# Designing a minibinder against a putative nickel-responsive regulator

The target is a putative nickel-responsive regulator from an unclassified Limnohabitans.

Target sequence: MERITISIEPELATILDELTQRHGYASRSEAMRDLIRGWHSQDAVQKNETLHCVAYMGYVYNHHDRTVAERLSHIQHDQHDLSISSMHMHLDHDHCLEVAFLKGRTQEVRQFAHKVIAQTGVRHGQVQILPMHRSETDAGHDHGDGVHHAHLQPTS

Starting binder sequence: SSYRIFIFIWEIYFRDEKTGKKKTVRIIIIIIIDEDDGTVVVIVYIVVDDDDDGSVYGSFVFPFKLSN

A model of the two together, with the target as the first chain:
């Protein structure tokens, strides 16, 4: 077993102690080892299984602000490698909720979602990424290469 | 057939600019993936709740199907 010494701020040490007690670890060291193993396990799963994903994202914007609406439309129009489907709902006279469903390569999905959420005038941005394996579609000569074209019928 | 089902709940706290009332928007997203052919079906349920006394609001269900 290798011994290491770390210096951390008192506030972080308090948080670590709360975590240690809440989860019933016998020591800070046991808690730290479990945190590292947990992170590594999730990282390995994401790298090995997440070349493709399905994701959802949501955001709110003022649809009377033509600059925001135009920038969002441009970002979506420039996207070539993603299947994007969205729905649109008015929250009030000025604001829209957009919920978008994305399918594609995980890196491209993440980059697109963050680009939209980072736009000035976009509020309440959220993205959730679901890693997926490529589906087996060889029976019937359709293939699941992770690119899906969704046909959504907006009901706004 | 083998299916994967994901359920997500997303809450937004929002102020209506016309009335000044606070709204809670809860979005429930159900994603169903058919693991045999990769078909994705999305069901969206949106609940809007005002913080006003006795307010009743509409609920919406938007079934979507994502397909190849």
């Amino acid at each position: 077993m290798e011994r290491i010494t770390i210096s951390i701020e008192p506030e972080l040490a308090t948080i670590l102690d709360e975590l240690t007690q809440r989860h019933g670890y016998a020591s800070r060291s046991e808690a730290m080892r479990d945190l590292i193993r947990g992170w590594h396990s999730q990282d390995a799963v994401q790298k090995n299984e997440t070349l493709h994903c399905v994701a959802y994202m949501g955001y709110v914007y003022n649809h009377h602000d033509r600059t925001v609406a135009e920038r969002l439309s441009h970002i979506q129009h420039d996207q070539h490698d993603l299947s994007i489907s969205s729905m649109h709902m008015h929250l009030d006279h000025d604001h829209c909720l957009e919920v978008a469903f994305l399918k594609g390569r995980t890196q491209e999905v993440r980059q697109f979602a963050h680009k939209v959420i980072a736009q000035t005038g976009v509020r309440h941005g959220q993205v959730q990424i679901l890693p997926m394996h490529r589906s087996e579609t060889d029976a019937g000569h359709d293939h699941g290469d992770g690119v899906h074209h969704a046909h959504l019928q907006p009901t706004s | 057939s083998s299916y994967r089902i994901f359920i997500f709940i997303w809450e937004i706290y929002f102020r209506d600019e016309k009335t000044g009332k606070k709204k809670t928007v809860r979005i429930i997203i159900i994603i169903i993936i058919d693991e045999d052919d990769g078909t994705v079906v999305v069901i969206v349920y949106i609940v809007v709740d005002d913080d006003d006394d006795g307010s009743v609001y509409g609920s919406f269900v938007f079934p979507f199907k994502l397909s190849n």

Every structure and binding outcome described here is computed, not measured.

## The loops and outer contacts

Trial 1 mutates binder isoleucine 7 to proline and lysine 18 to arginine: a predicted improvement in binding. Binder Lys18 rests against target His93, whereas Arg18 forms a salt bridge with target Asp94. Binder position 7 makes no lasting contact in either form. The charge pairing looks favorable, but the binder also shifts and gains contacts with target Val54, Phe101 and Lys103, so the cause is uncertain. Both mutations are kept.

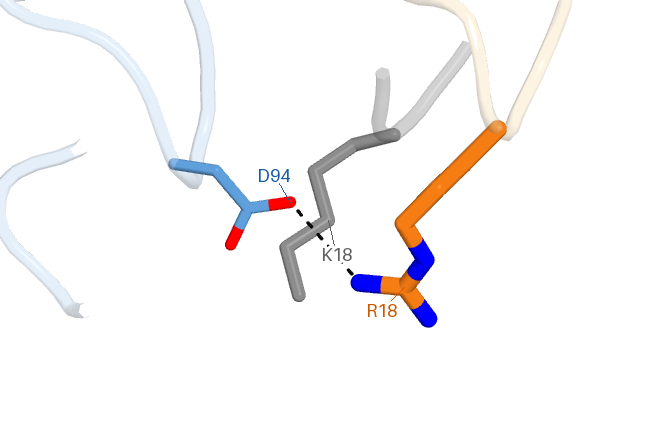
Binder lysine 18 to arginine near target Asp94, with the old binder overlaid on the new pose, the old side chain gray, the new one orange and the target blue. These views use one predicted model apiece and draw its polar contacts as dashes; only those that persist from model to model count as bonds in the text.

In trial 2, once binder isoleucine 9 becomes leucine, valine 42 becomes proline and serine 67 becomes asparagine, the design is expected to grip more tightly than the running best. Binder Ser67 only grazes the target, while Asn67 makes a backbone hydrogen bond to target Lys103. Binder Pro42 keeps valine's nonpolar contact with target Phe101, and binder position 9 stays out of contact. The pose shifts again, and all three mutations carry forward.

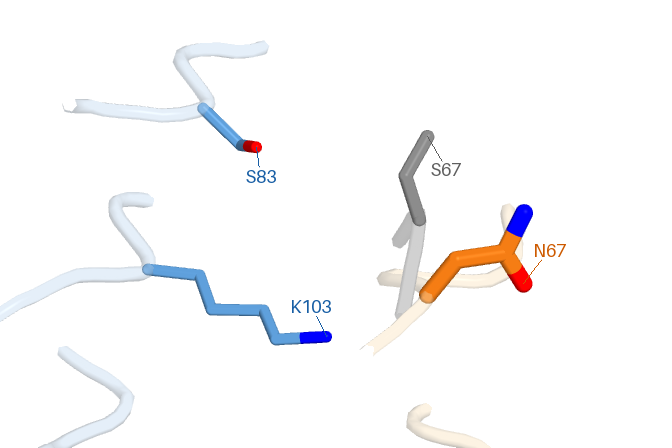
Binder serine 67 to asparagine, with target Ser83 and Lys103.

Trial 3 changes binder phenylalanine 6 to tyrosine, threonine 24 to lysine and isoleucine 30 to threonine, a set worth examining because it improves predicted binding. Either ring at binder position 6 lies against target Leu130, and the other two positions make no stable contact. Elsewhere, binder Asn67 gains a hydrogen bond to the backbone of target Leu152, while binder Trp10 loses one to target Gln126. This exchange does not clearly explain the gain. The set is retained.

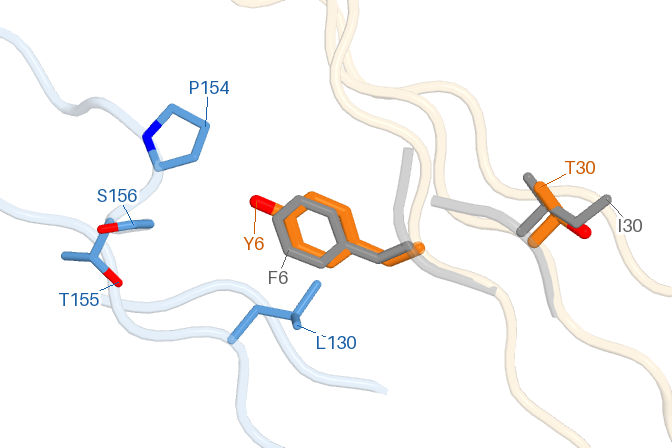
Binder phenylalanine 6 to tyrosine and isoleucine 30 to threonine, with target Leu130, Pro154, Thr155 and Ser156.

## The face of the sheet

Trial 4 mutates binder isoleucine 12 to tryptophan, tyrosine 13 to serine and isoleucine 29 to methionine. Predicted affinity falls far below that of the running best. Binder Trp12 reaches beyond target His124 to Val60 and Leu97, but binder Trp10 loses its own contacts with target Leu97 and His124, suggesting that the two bulky rings compete for room. Binder Met29 keeps target Tyr56 but loses Phe101, while binder position 13 remains marginal. The mutations are discarded.

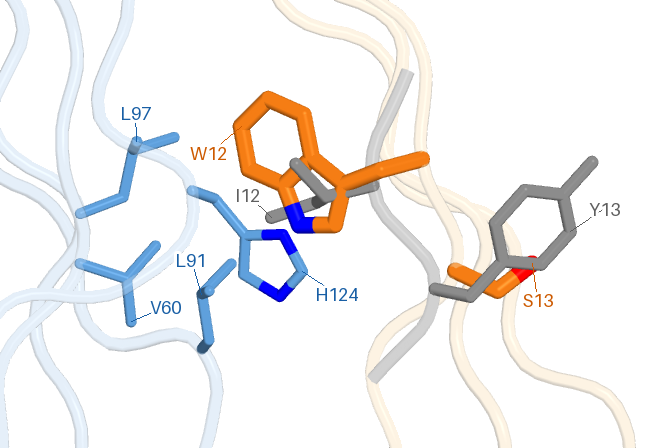
Binder isoleucine 12 to tryptophan and tyrosine 13 to serine, with target Val60, Leu91, Leu97 and His124.

If binder glutamate 17 changes to methionine, proline 42 to arginine and valine 44 to isoleucine, as in trial 5, modelled binding drops sharply. Binder positions 42 and 44 both lose target Phe101 as the pose shifts, and the latter also loses target Met87. A long, charged arginine probably suits this nonpolar patch poorly. Binder Met17 removes a negative charge near target Asp94 but gives up contact with target His95. The running best stands.

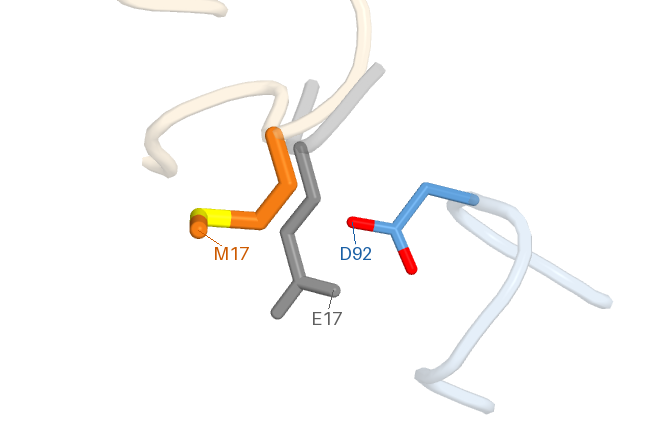
Binder glutamate 17 to methionine near target Asp92, with the old binder overlaid on the new pose.

Trial 6 mutates binder tyrosine 45 to aspartate, valine 48 to isoleucine and glycine 54 to lysine: a computed gain in binding. Binder Val48 brushes target Met89, and the longer Ile48 also brushes target Leu91. The other two positions have no lasting target contact before or after, while binder Phe62 picks up target Ser85. These small changes leave the gain largely unexplained. All three mutations are adopted.

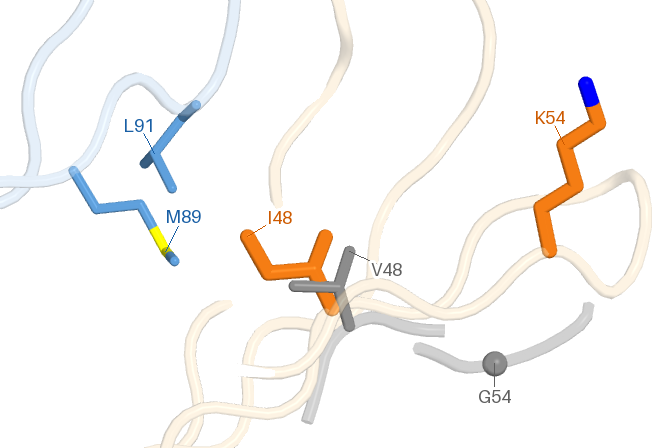
Binder valine 48 to isoleucine and glycine 54 to lysine, overlaid in the new pose with target Met89 and Leu91.

Once trial 7 changes binder arginine 26 to tyrosine and aspartate 49 to threonine, the design is expected to hold about as tightly as the running best. Unlike the arginine, binder Tyr26 lies against target Glu11, Leu12 and Ile15, while binder position 49 remains out of contact. Touching more surface need not improve a prediction, and neither mutation is kept.

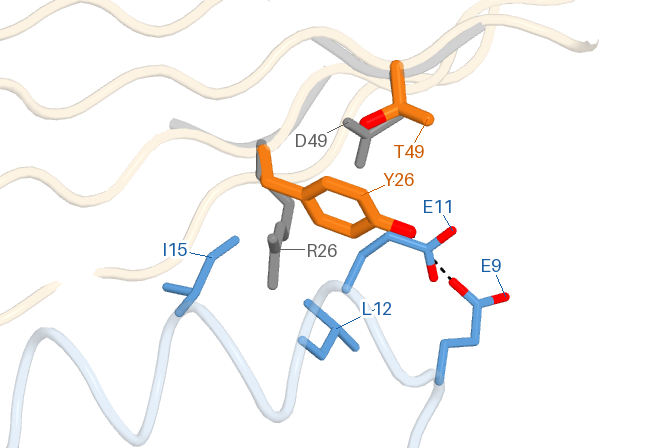
Binder arginine 26 to tyrosine and aspartate 49 to threonine, overlaid in the new pose with target Glu9, Glu11, Leu12 and Ile15.

Trial 8, binder isoleucine 5 to aspartate, arginine 15 to methionine and proline 42 to glutamine, is instructive because it impairs predicted binding. Binder Gln42 still meets target Phe101, but its polar amide may be a poorer partner for that ring than proline. Binder position 5 stays out of contact, and position 15 loses only a glancing contact with target Asp92. The set is dropped.

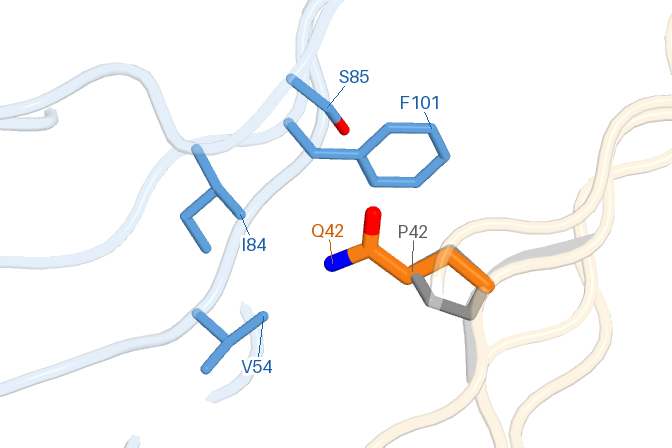
Binder proline 42 to glutamine, with target Val54, Ile84, Ser85 and Phe101.

Trial 9 mutates binder valine 47 to threonine, glycine 58 to serine, serine 59 to threonine and proline 63 to glutamate. Relative to the running best, computed affinity increases. Of these binder positions, only 58 touches the target: serine supplies a small side chain that settles against target Met89, which glycine hardly reaches. The salt bridge between binder Arg18 and target Asp94, which had lapsed, also returns. No mutation can be credited alone, and all four carry forward.

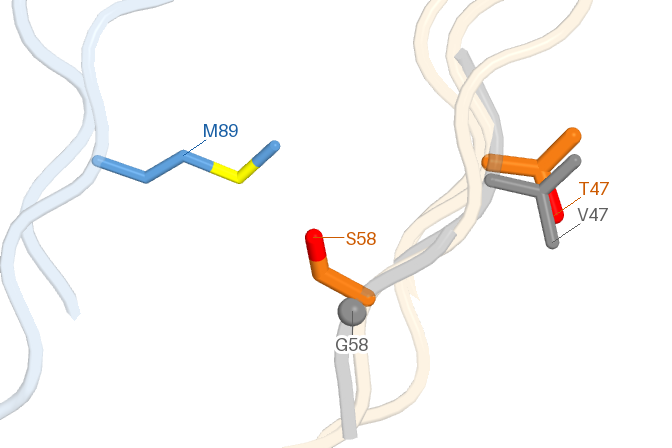
Binder glycine 58 to serine and valine 47 to threonine, with target Met89.

If binder isoleucine 31 changes to threonine, proline 42 to alanine, lysine 54 to asparagine and valine 56 to threonine, as in trial 10, predicted binding goes down. Binder Ile31 spans target Phe101 and Leu130, whereas the smaller, more polar Thr31 reaches only the leucine. Binder Ala42 still meets target Phe101, and the other two positions have little or no contact. Thinner nonpolar coverage is a plausible cause, though the pose also shifts. The running best is unchanged.

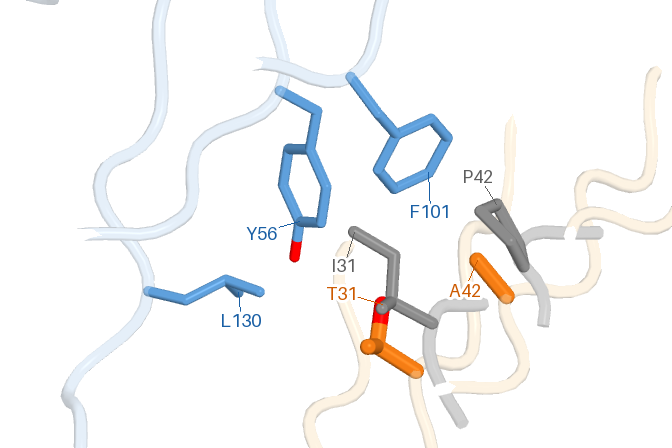
Binder isoleucine 31 to threonine and proline 42 to alanine, with target Tyr56, Phe101 and Leu130.

## The target's acidic loop

Trial 11 mutates binder arginine 15 to tyrosine, arginine 18 to glutamate and lysine 24 to threonine: no appreciable change in predicted binding. Binder Glu18 replaces the salt bridge to target Asp94 with a close pair of negative charges, while the other two positions remain out of contact. Tolerance of this charge reversal suggests that the bridge contributes little. The mutations are not kept.

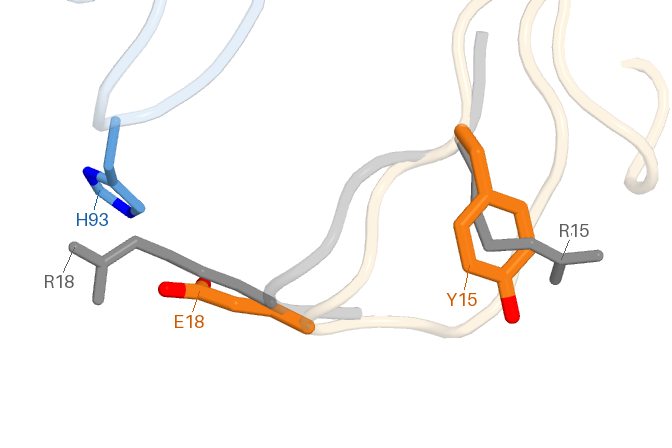
Binder arginine 18 to glutamate and arginine 15 to tyrosine, overlaid in the new pose with target His93.

Once trial 12 changes binder glutamate 17 to aspartate, arginine 18 to glutamine and valine 44 to isoleucine, the modelled grip roughly matches that of the running best. Binder Asp17 loses a faint contact with target Asp92, and binder Gln18 forgoes the salt bridge. Binder Ile44 keeps target Phe101 and adds Met87 and Val99. Its tolerance here points to binder Arg42 as the likelier problem in trial 5. The running best stays.

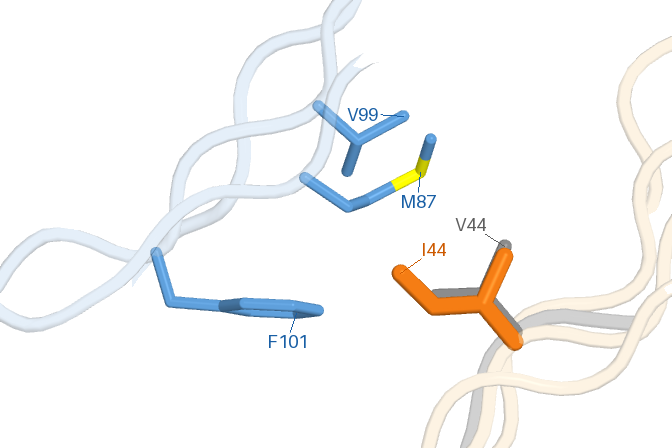
Binder valine 44 to isoleucine, with target Met87, Val99 and Phe101.

Trial 13, binder aspartate 16 to serine, arginine 18 to serine, glutamate 35 to aspartate and lysine 65 to valine, merits attention because it greatly weakens predicted binding. Both serines have little or no contact with the target loop their predecessors touched, and binder Asp35 no longer grazes target Pro154. Binder Val65 retains the backbone hydrogen bond to target Lys103, but in the shifted pose binder Leu66 loses its own, and binder Phe64 leaves target Ile84. Since binder Arg18 seems replaceable, these wider losses may matter more. The set is discarded.

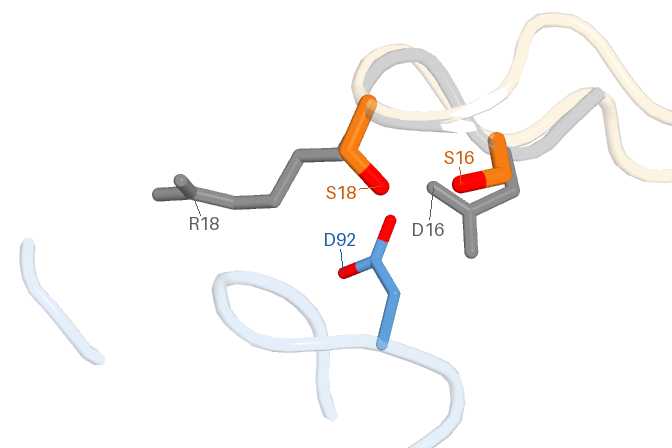
Binder arginine 18 to serine and aspartate 16 to serine, overlaid in the new pose with target Asp92.

## The binder's aromatic side chains and their neighbors

Trial 14 mutates binder leucine 9 to phenylalanine, phenylalanine 14 to leucine and isoleucine 29 to glutamine. Expected affinity decreases steeply from the running best. Each position keeps its target partners: Gln126 (faintly), Leu91, and the Tyr56 and Phe101 pair, respectively. However, binder Gln29 places an amide against two aromatic rings, where shedding its water may be costly. Binder Phe8 also loses target Tyr56. None of the mutations is retained.

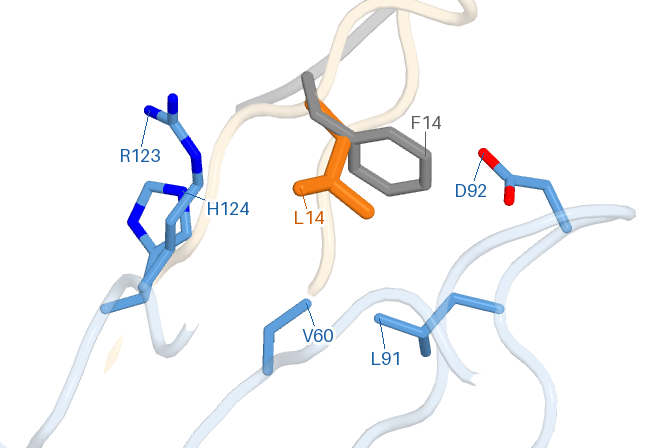
Binder phenylalanine 14 to leucine, with target Val60, Leu91, Asp92, Arg123 and His124.

If binder tyrosine 6 changes to serine, isoleucine 12 to tryptophan and glutamate 35 to valine, as in trial 15, computed binding declines. Binder Ser6 loses target Leu130, and binder Val35 loses a slight contact with target Pro154. Binder Trp12 adds target Val60 and Leu91, but binder Trp10 again loses target Leu97 and His124. This repetition supports the crowding inferred in trial 4, although neither trial isolates it. The set is dropped.

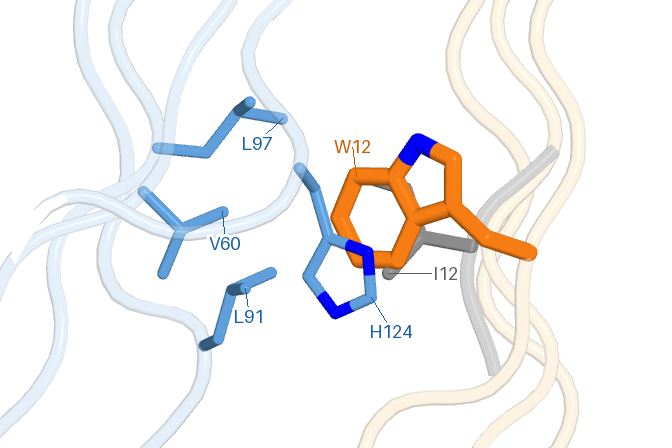
Binder isoleucine 12 to tryptophan, with target Val60, Leu91, Leu97 and His124.

Trial 16 mutates binder valine 25 to leucine, phenylalanine 60 to tyrosine and asparagine 68 to histidine: a predicted tie with the running best. Binder Leu25 keeps target Leu91, and binder His68 loses a faint contact with target Lys103. Binder Tyr60 keeps target Met87 and gains Met89, which binder Ser58 gives up, so the changes may offset one another. They are not adopted.

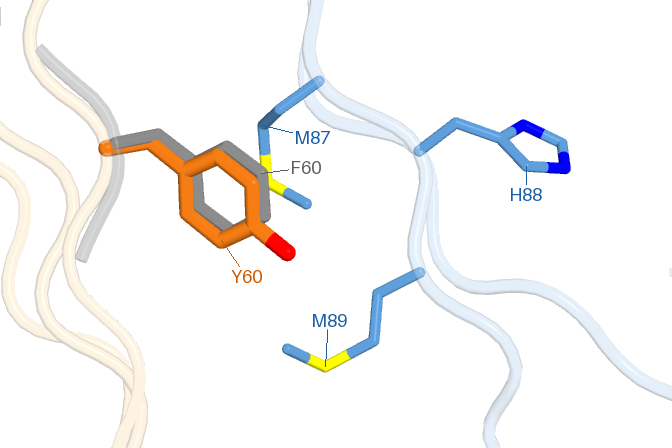
Binder phenylalanine 60 to tyrosine, with target Met87, His88 and Met89.

## The whole interface

The overall best design comes from trial 9. Its interface is modelled with confidence, and it is predicted to bind far better than the starting design.

Final binder sequence: SSYRIYPFLWEIYFRDERTGKKKKVRIIITIIIDEDDGTVVPIVDITIDDDDDKSVYSTFVFEFKLNN

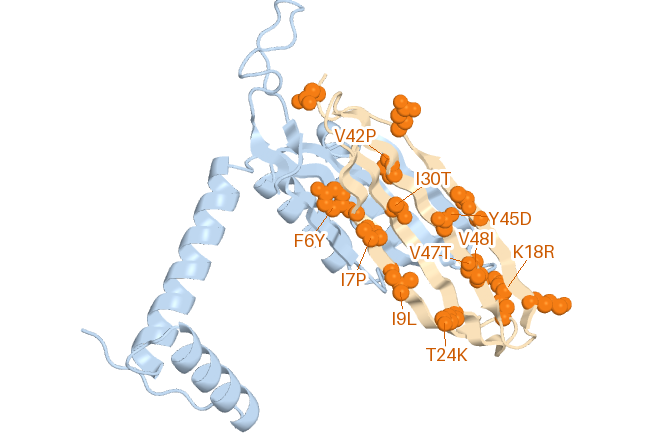
The final complex, with the target pale blue, the binder pale orange and side chains that differ from the start as orange spheres.

The predictions favor a binder sheet that presents a broad nonpolar face to the target's strands. Binder Ile29, Ile31, Pro42 and Val44 surround target Phe101 with compact hydrophobic side chains. Aromatic binder Tyr6, Phe8 and Trp10 cover target Leu130, Tyr56 and Leu97, with the smaller binder Ile12 alongside. Binder Ile46, Ile48, Ser58, Phe60 and Phe62 cover target Met87 and Met89, while binder residues 65 to 67 add hydrogen bonds involving the backbone at target Lys103 and Leu152.

Because the mutations come in groups, lessons about single positions remain inferences. The predictions appear tolerant of a changed charge at binder position 18 and of conservative replacements at 25, 44 and 60. They disfavor designs with tryptophan at binder position 12, serine in place of the ring at 6, or a disturbed cluster around target Phe101: methionine or glutamine at binder position 29, threonine at 31, and arginine, glutamine or alanine at 42.